Scientist: The target is an ABC transporter ATP-binding protein from Algoriphagus: MTKKKDDKLDLPEIDEGIDIVDNYWYLINYLRDLIKASEIKAGLVLSFYGLLINVFFQFSDHLIEVAVDDPFIYGFLAFWFLFSVTSIYYSFRCFMPQIEDKFDKSVFFFGDIIHSYGKIKEYVKVLEQVSVKKGPLLEQLGEQVYINAKITAAKFKNVNQSIRYLSFNIGLLFVFILYYAIRTALQG

The starting binder is: SAELIALSRQLMEYLGDYFVLLFGIEDPDDPDADNTPEENEANRQQAEAVLAKIRETMIAIKEVQNQ

Here is the predicted structure of the unmutated complex.
């Protein structure tokens, strides 16, 4: 170990550097767990709409018949449809890849490893150069934390908008169920 | 009818159960949604089961209305 041959100064810097690198990897893993959570939420929203579309087709003859004669039912169906499309759109946006092309080449980013650095021998040389100097290593790790944080924020922004429109749809559904039940009871 | 009202109440209960499970999945913007990755998966599986109950309830409502 070349650092221990020369002086004791390397021991405090090495320990501090290791703690910082460990903290960066902890944050990256935490952000990846959050990305997975956002995708679970988006998938559940889509599963709910899959259910509702199936049920809508089963009830479509009755709903169309009543909607022709009742403007309130037609209005509910129109707004419900618009909110559903918007909610589904935001759920699909949560699953879309959100890779940024603005950042410098990184030895830690999969896309750059495969496409930018070429042959494995050339990649090994770049990795060694980055790892020897604390500045470039921490810069590359910091960029990966930033990329993952930006992806996480974008995914939660989209899934939370999808859930907001889903919540509006559930409110409309409750109002529609009550209105239809009252309408049916008054006709009997 | 009394049966239709009971099924509608059951449907509302299952919808509430579904949203409790959905909101329980970890979300950094919601301090009450601090579940672990394992709890998120458990909530996902339970939410899918509740969706199946919602489907069954809606089918039962349609059958009552066709009588």
């Amino acid at each position: 170990m070349t650092k221990k041959k020369d002086d004791k100064l390397d021991l405090p810097e090495i320990d501090e550097g290791i703690d910082i690198v460990d903290n960066y990897w902890y944050l990256i893993n935490y952000l990846r767990d959050l990305i997975k959570a956002s995708e679970i939420k988006a998938g559940l929203v889509l599963s709910f709409y899959g259910l509702l579309i199936n049920v809508f087709f089963q009830f479509s003859d009755h709903l169309i018949e009543v909607a022709v004669d009742d403007p309130f039912i037609y209005g509910f169906l129109a707004f419900w449809f618009l909110f559903s499309v918007t909610s589904i759109y935001y759920s699909f946006r949560c699953f879309m890849p959100q890779i940024e092309d603005k950042f410098d080449k990184s030895v830690f980013f999969f896309g750059d490893i495969i496409h930018s650095y070429g042959k494995i021998k050339e990649y090994v040389k770049v990795l060694e150069q980055v790892s020897v100097k604390k500045g470039p290593l921490l810069e590359q790790l910091g960029e990966q934390v930033y990329i993952n944080a930006k992806i996480t924020a974008a995914k939660f922004k989209n899934v939370n908008q999808s859930i907001r429109y889903l919540s509006f749809n559930i409110g409309l559904l409750f109002v529609f169920i009550l209105y239809y039940a009252i309408r049916t009871a008054l006709q009997g | 009818s009394a049966e239709l009202i009971a099924l509608s109440r059951q449907l509302m209960e299952y919808l509430g159960d579904y949203f409790v499970l959905l909101f329980g999945i970890e979300d950094p913007d919601d301090p009450d949604a601090d579940n672990t990755p394992e709890e998120n998966e458990a909530n996902r599986q339970q939410a899918e089961a509740v969706l199946a109950k919602i489907r069954e309830t809606m089918i039962a409502i349609k059958e009552v209305q066709n009588q």

All structures and binding outcomes here are computer predictions, not measurements. What does the binder change N66Q do in the first trial?

Colleague: It ranks about the same, so the starting binder remains the working design. Glutamine lengthens the amide side chain at the end of the binder's second helix, but neither version makes steady contact with the target.

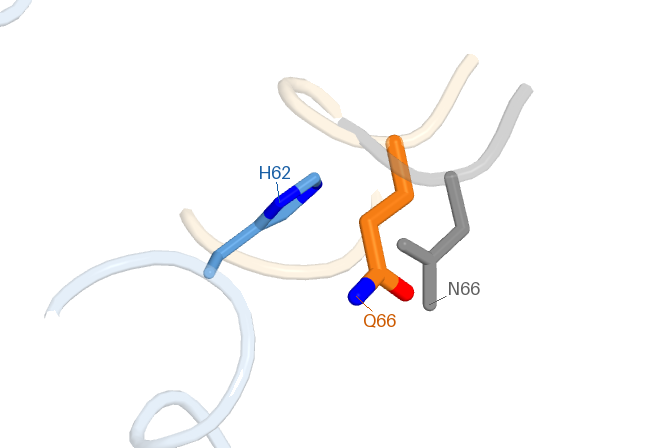
N66Q near target His62, with the old side chain gray, the new one orange and the target residue blue. The close-ups each come from a single predicted structure, whose polar contacts are dashed; only those that persist from model to model count as bonds in the text.

Scientist: What about F19L+L22Q+R55M?

Colleague: That variant is predicted to bind far more weakly. In the binder's first helix, Phe19 rests against target Leu166 and Ile170, and Leu22 against target Lys41, Leu44 and Ile163. Arg55, in the second helix, meets target Leu51. The variant has no reliable placement. A polar glutamine may suit that greasy patch poorly, but this trial cannot separate the changes.

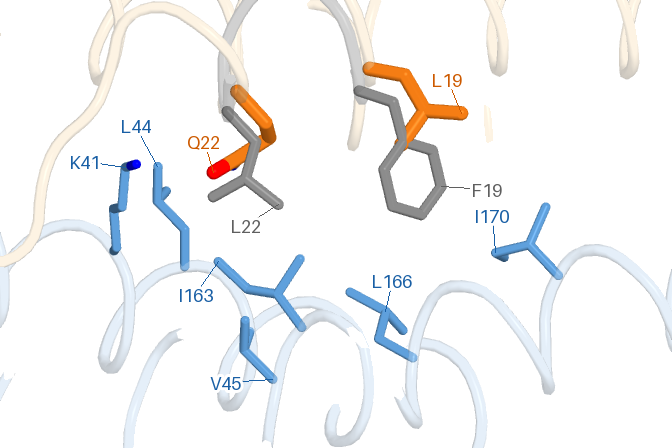
L22Q and F19L overlaid on the earlier pose, with target Lys41, Leu44, Ile163, Leu166 and Ile170.

Scientist: How does D27S+E41S fare?

Colleague: It ranks much lower, with no dependable bound structure. Binder Asp27, in the loop between the helices, forms a salt bridge with target Lys41 and touches target Phe156, whereas binder Glu41 only grazes target Ile40. Neutral serine cannot replace the salt bridge, which may be the greater loss.

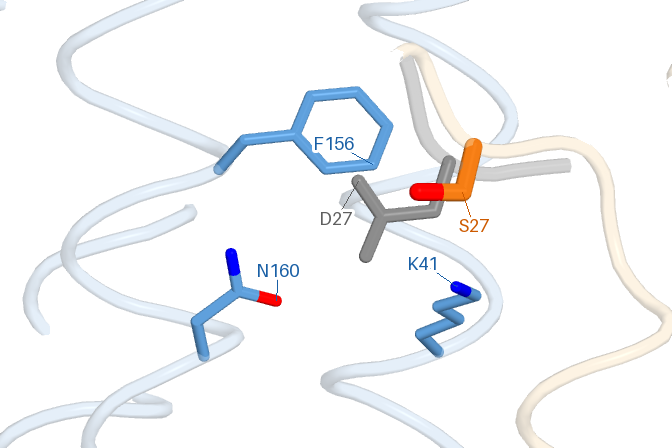
D27S with target Lys41, Phe156 and Asn160.

Scientist: And L15A+E48Q?

Colleague: The pair is expected to hurt badly. Binder Leu15 lies against target Phe48 and Phe174, while binder Glu48 touches target Leu44 and hydrogen-bonds to target Ser47. The new contacts are uncertain, but alanine is probably too short to fill the space beside those aromatic rings.

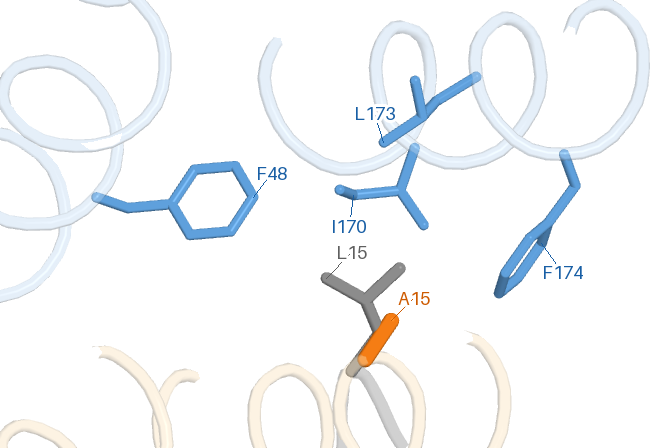
L15A overlaid on the earlier pose, with target Phe48, Ile170, Leu173 and Phe174.

Scientist: What happens with M12N+I25L+I59H?

Colleague: The modelled interaction gets much weaker, and no clear pose emerges. Binder Met12 meets target Phe174, and binder Ile59 brushes target Gln58. The loop's Ile25 nestles against target Ala37, Ile40 and Lys41, with a backbone hydrogen bond to that lysine. Added polarity on the helices or a reshaped loop contact could be responsible.

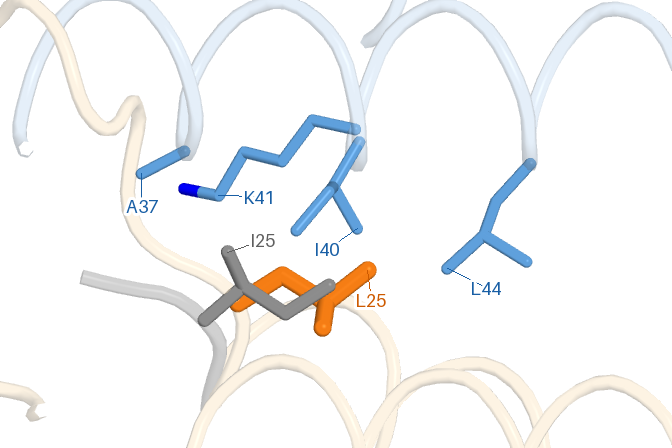
I25L overlaid on the earlier pose, with target Ala37, Ile40, Lys41 and Leu44.

Scientist: Where does F23Y+N40Q+Q65N rank?

Colleague: Far lower, without a trustworthy placement. Phe23 ends the binder's first helix against target Ile163. Binder Asn40 only skims target Ala37 and Ile40, as binder Gln65 does target Phe59 and Tyr180. Tyrosine's hydroxyl may be unwelcome beside a nonpolar isoleucine, though the amide changes could also matter.

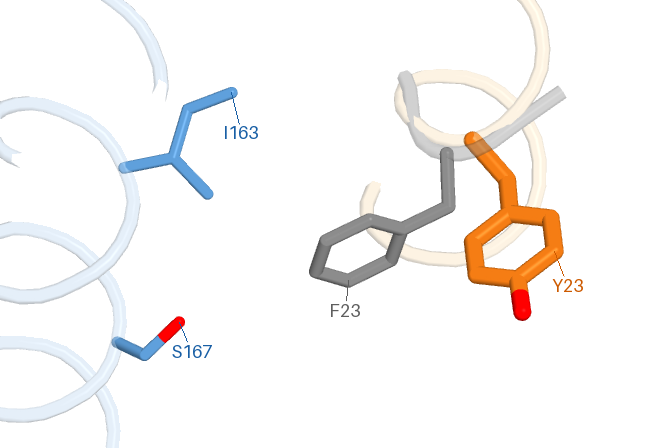
F23Y overlaid on the earlier pose, with target Ile163 and Ser167.

Scientist: What is the prediction for L11F+R44M?

Colleague: It is predicted to be very harmful. Binder Leu11 just reaches target Ile177, and binder Arg44 leans on target Ile40. A bulky ring might crowd the first helix, or arginine's charge might matter to the second. With no reliable pose for the variant, the contacts don't settle it.

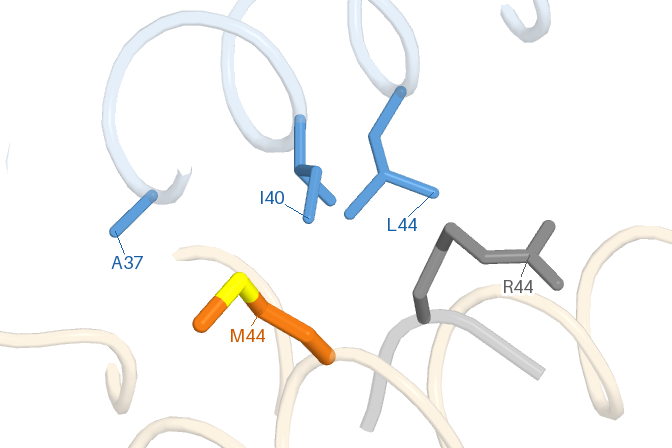
R44M with target Ala37, Ile40 and Leu44.

Scientist: How about L22A+I25M+I59K?

Colleague: Predicted binding is much weaker, and the binder's position is unresolved. Binder Leu22 and Ile25 both contact target Lys41, so shrinking one and making the other more flexible may loosen a shared patch. Binder position 59 also gains a charge where isoleucine lightly touches target Gln58.

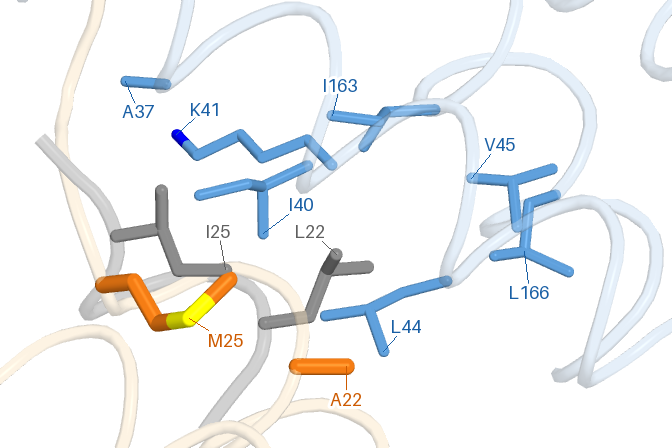
I25M and L22A with target Ala37, Ile40, Lys41, Leu44 and Ile163.

Scientist: What comes of L22P+P37R+Q65M?

Colleague: It ranks far below the working design and has no convincing pose. Proline lacks the backbone hydrogen a helix needs, so it may distort the turn where binder Leu22 meets target Lys41, Leu44 and Ile163. Replacing binder Pro37, which touches target Asp33, or the peripheral binder Gln65 could contribute.

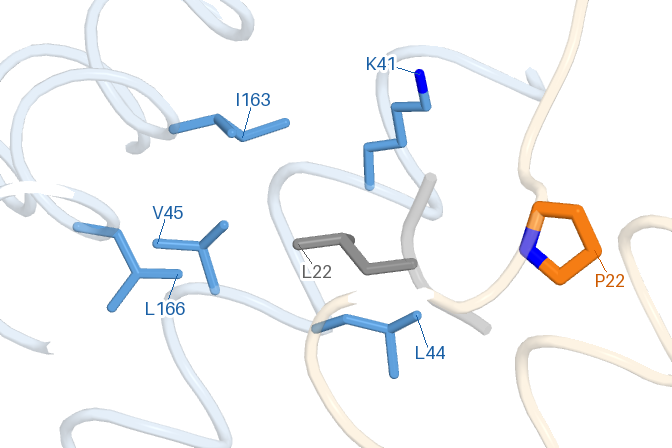
L22P overlaid on the earlier pose, with target Lys41, Leu44 and Ile163.

Scientist: And L22I alone?

Colleague: This too is expected to hurt greatly, leaving the placement uncertain. Isoleucine matches leucine in size but branches nearer the backbone. In this working design, the fit against target Lys41, Leu44 and Ile163 seems sensitive to shape.

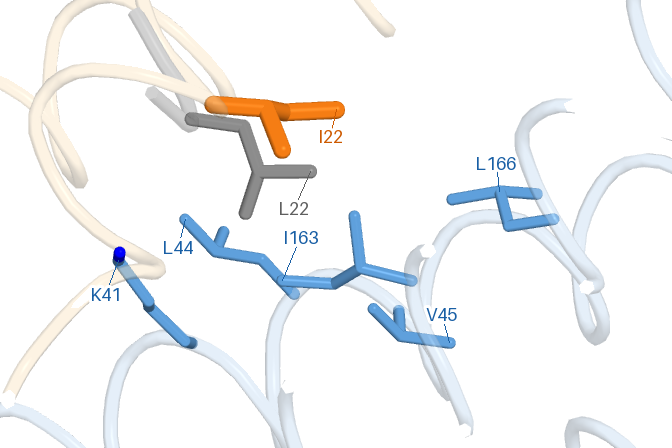
L22I overlaid on the earlier pose, with target Lys41, Leu44 and Ile163.

Scientist: What does Y18L+L22E do?

Colleague: The modelled interaction weakens sharply, with no settled pose. Binder Tyr18 lies against target Leu44 and Phe48 and hydrogen-bonds to that leucine's backbone, which a leucine side chain cannot do. Glutamate at binder position 22 might reach target Lys41, but would bring charge into mostly nonpolar surroundings.

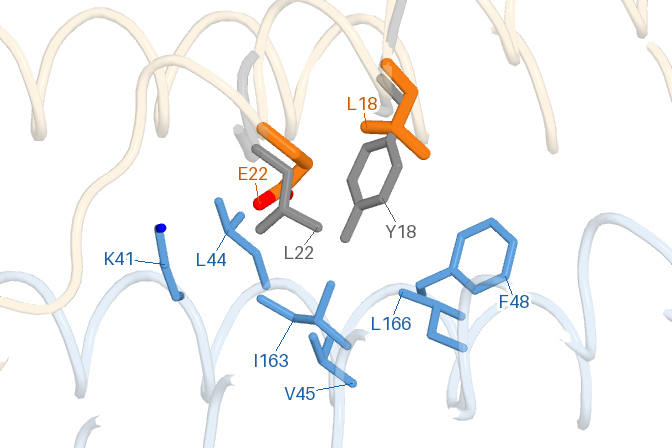
L22E and Y18L overlaid on the earlier pose, with target Lys41, Leu44, Phe48 and Ile163.

Scientist: How does L15A+R44V+N66S compare?

Colleague: It is predicted to bind much more weakly, so we still have the starting binder. The changes shorten binder Leu15, beside target Phe48 and Phe174, and binder Arg44, beside target Ile40. Binder Asn66 has no steady partner. The variant cannot be placed reliably, and suspicion falls on L15A again, although neither trial isolates it.

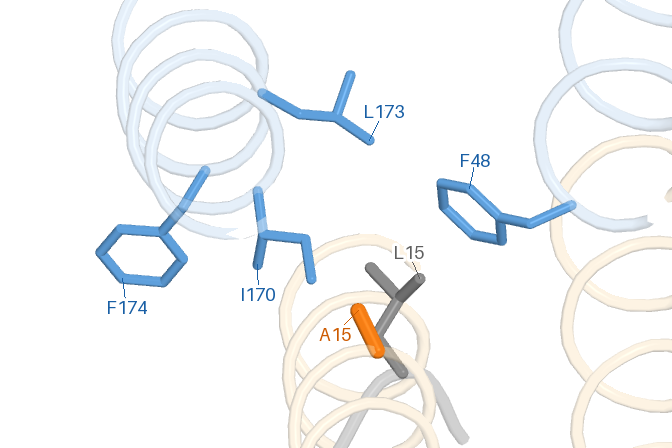
L15A with target Phe48, Ile170, Leu173 and Phe174.

Scientist: What about F19L alone?

Colleague: It ranks higher and becomes the working design. Binder Leu19 keeps the contact with target Ile170 but gives up target Leu166, while binder Met12 gains target Ile177. Binder Ile25 and Ile54 lose target Ile40 and Leu51, respectively, and binder Glu48 loses its hydrogen bond to target Ser47.

Those contacts don't readily explain the gain, though a smaller hydrophobic side chain may let the helix settle better. The drop with F19L+L22Q+R55M now seems to involve the other changes.

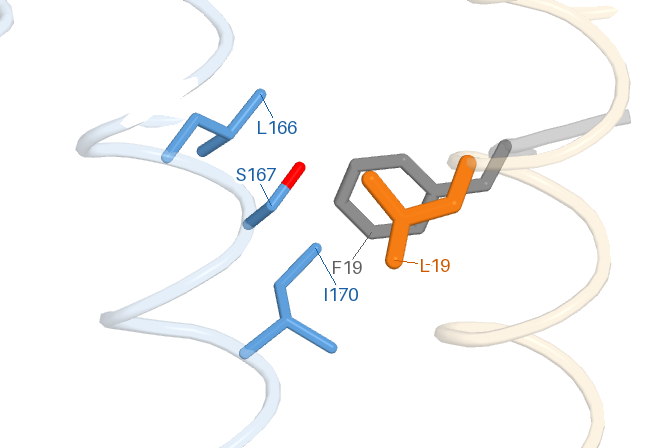
F19L with target Leu166, Ser167 and Ile170.

Scientist: On that working design, what does L15I+D29L+E48L do?

Colleague: It is predicted to be very harmful and is not kept. Binder Leu15 now touches target Phe48, Ile170, Leu173 and Phe174, and isoleucine loses Leu173. Binder position 29 still has no steady partner, and position 48 still meets target Leu44.

Elsewhere, binder Leu19 gains target Ser167, but binder Leu11 loses target Ile177 and binder Leu22 loses target Lys41 and Ile163. That suggests a disturbed fit along the first helix.

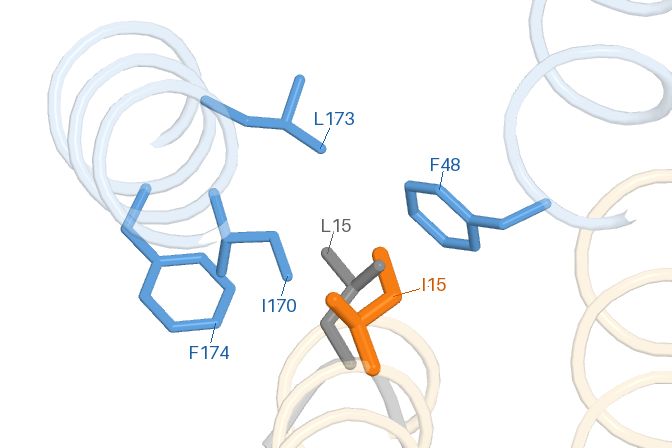
L15I with target Phe48, Ile170, Leu173 and Phe174.

Scientist: How does S8R+P31D fare?

Colleague: It ranks much lower, with no dependable pose, and is dropped. Binder Ser8, early in the first helix, scarcely reaches target Ile177, and binder Pro31 has no steady target contact. The contacts explain little, but removing proline could loosen the loop.

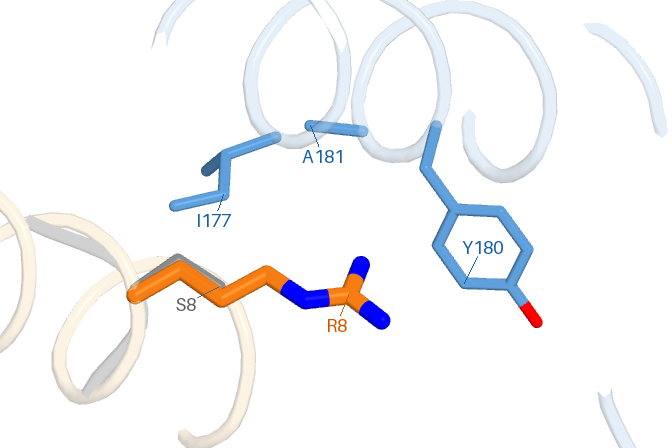
S8R overlaid on the earlier pose, with target Ile177, Tyr180 and Ala181.

Scientist: And S8R+K62F+N66Q?

Colleague: That variant is predicted to bind more tightly, and all three changes join F19L. Binder Arg8 reaches target Ile177 and Ala181. Where binder Lys62 meets target Gln58 and Phe59, phenylalanine lies among target Val55, Phe56, Phe59, His62 and Leu63, a largely hydrophobic patch that plausibly suits a ring better than a charge.

Binder Gln66 now touches target Phe59 and His62. Binder Met58 gains target Phe56, and binder Ile59 and Glu63 gain target Phe59. No change can take sole credit, but Arg8 is evidently tolerated here, which casts suspicion on P31D in the previous trial.

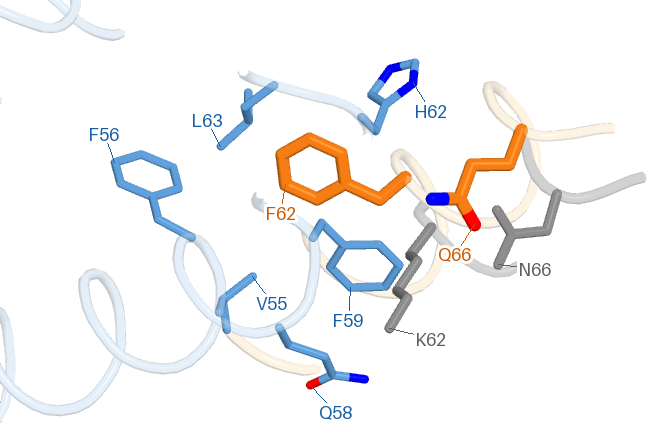
K62F and N66Q with target Val55, Phe56, Gln58, Phe59, His62 and Leu63.

Scientist: What happens with L22I+Q65E?

Colleague: The modelled interaction gets stronger, and both changes are kept. Binder Glu65 retains glutamine's contact with target Tyr180 and adds a hydrogen bond to target His62, a natural partner for a carboxylate. Binder Ile22 keeps target Leu44 and Ile163 but loses Lys41, whose salt bridge with binder Asp27 reappears.

L22I alone ranks far lower in the starting binder, so its effect appears to depend on context. The intervening changes may accommodate it, or Q65E may outweigh its cost.

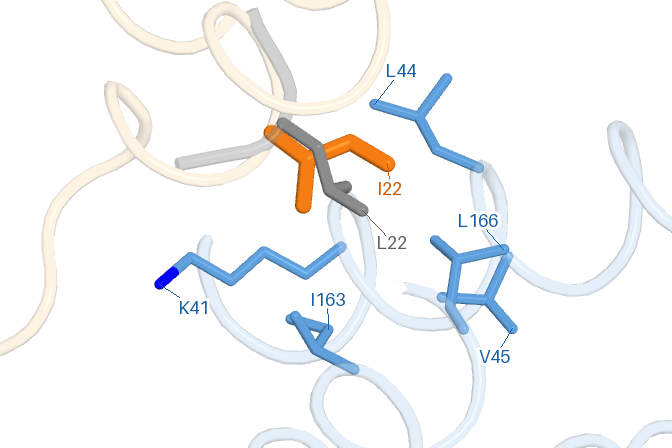
L22I with target Lys41, Leu44, Val45, Ile163 and Leu166.

Scientist: Which design ranks highest overall?

Colleague: The one carrying S8R+F19L+L22I+K62F+Q65E+N66Q, predicted to bind far more tightly than the start: SAELIALRRQLMEYLGDYLVLIFGIEDPDDPDADNTPEENEANRQQAEAVLAKIRETMIAIFEVEQQ

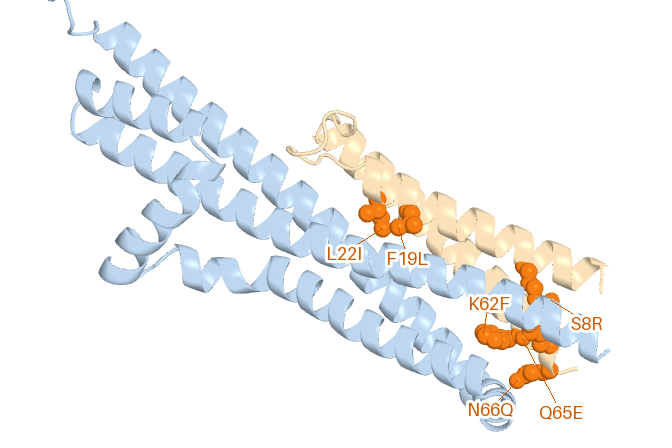
The final complex, with the target pale blue, the binder pale orange and side chains that differ from the start as orange spheres.

Scientist: What does this target want from a binder?

Colleague: The predictions favor a broad, closely fitted hydrophobic face against the target's helices. On the binder's first helix, that means Met12 and Leu15 near target Phe174, Tyr18 hydrogen-bonding to the backbone of target Leu44, leucine rather than phenylalanine at 19, and a branched nonpolar residue at 22 beside Phe23. In the binder's loop, they favor hydrophobic Ile25 and acidic Asp27 around target Lys41.

On the binder's second helix, Leu51 and Met58 continue the nonpolar face. The highest-ranked design adds an aromatic ring at 62 against target Phe56 and Phe59, and a hydrogen-bond acceptor at 65 for target His62, though neither is tested alone.

The predictions disfavor variants that shrink or rebranch binder Leu15, put alanine, proline or a polar residue at 22, or replace binder Asp27, Pro31 or Arg44. Those warnings rest on combined changes, and even a conservative swap needs judging in the design that will carry it.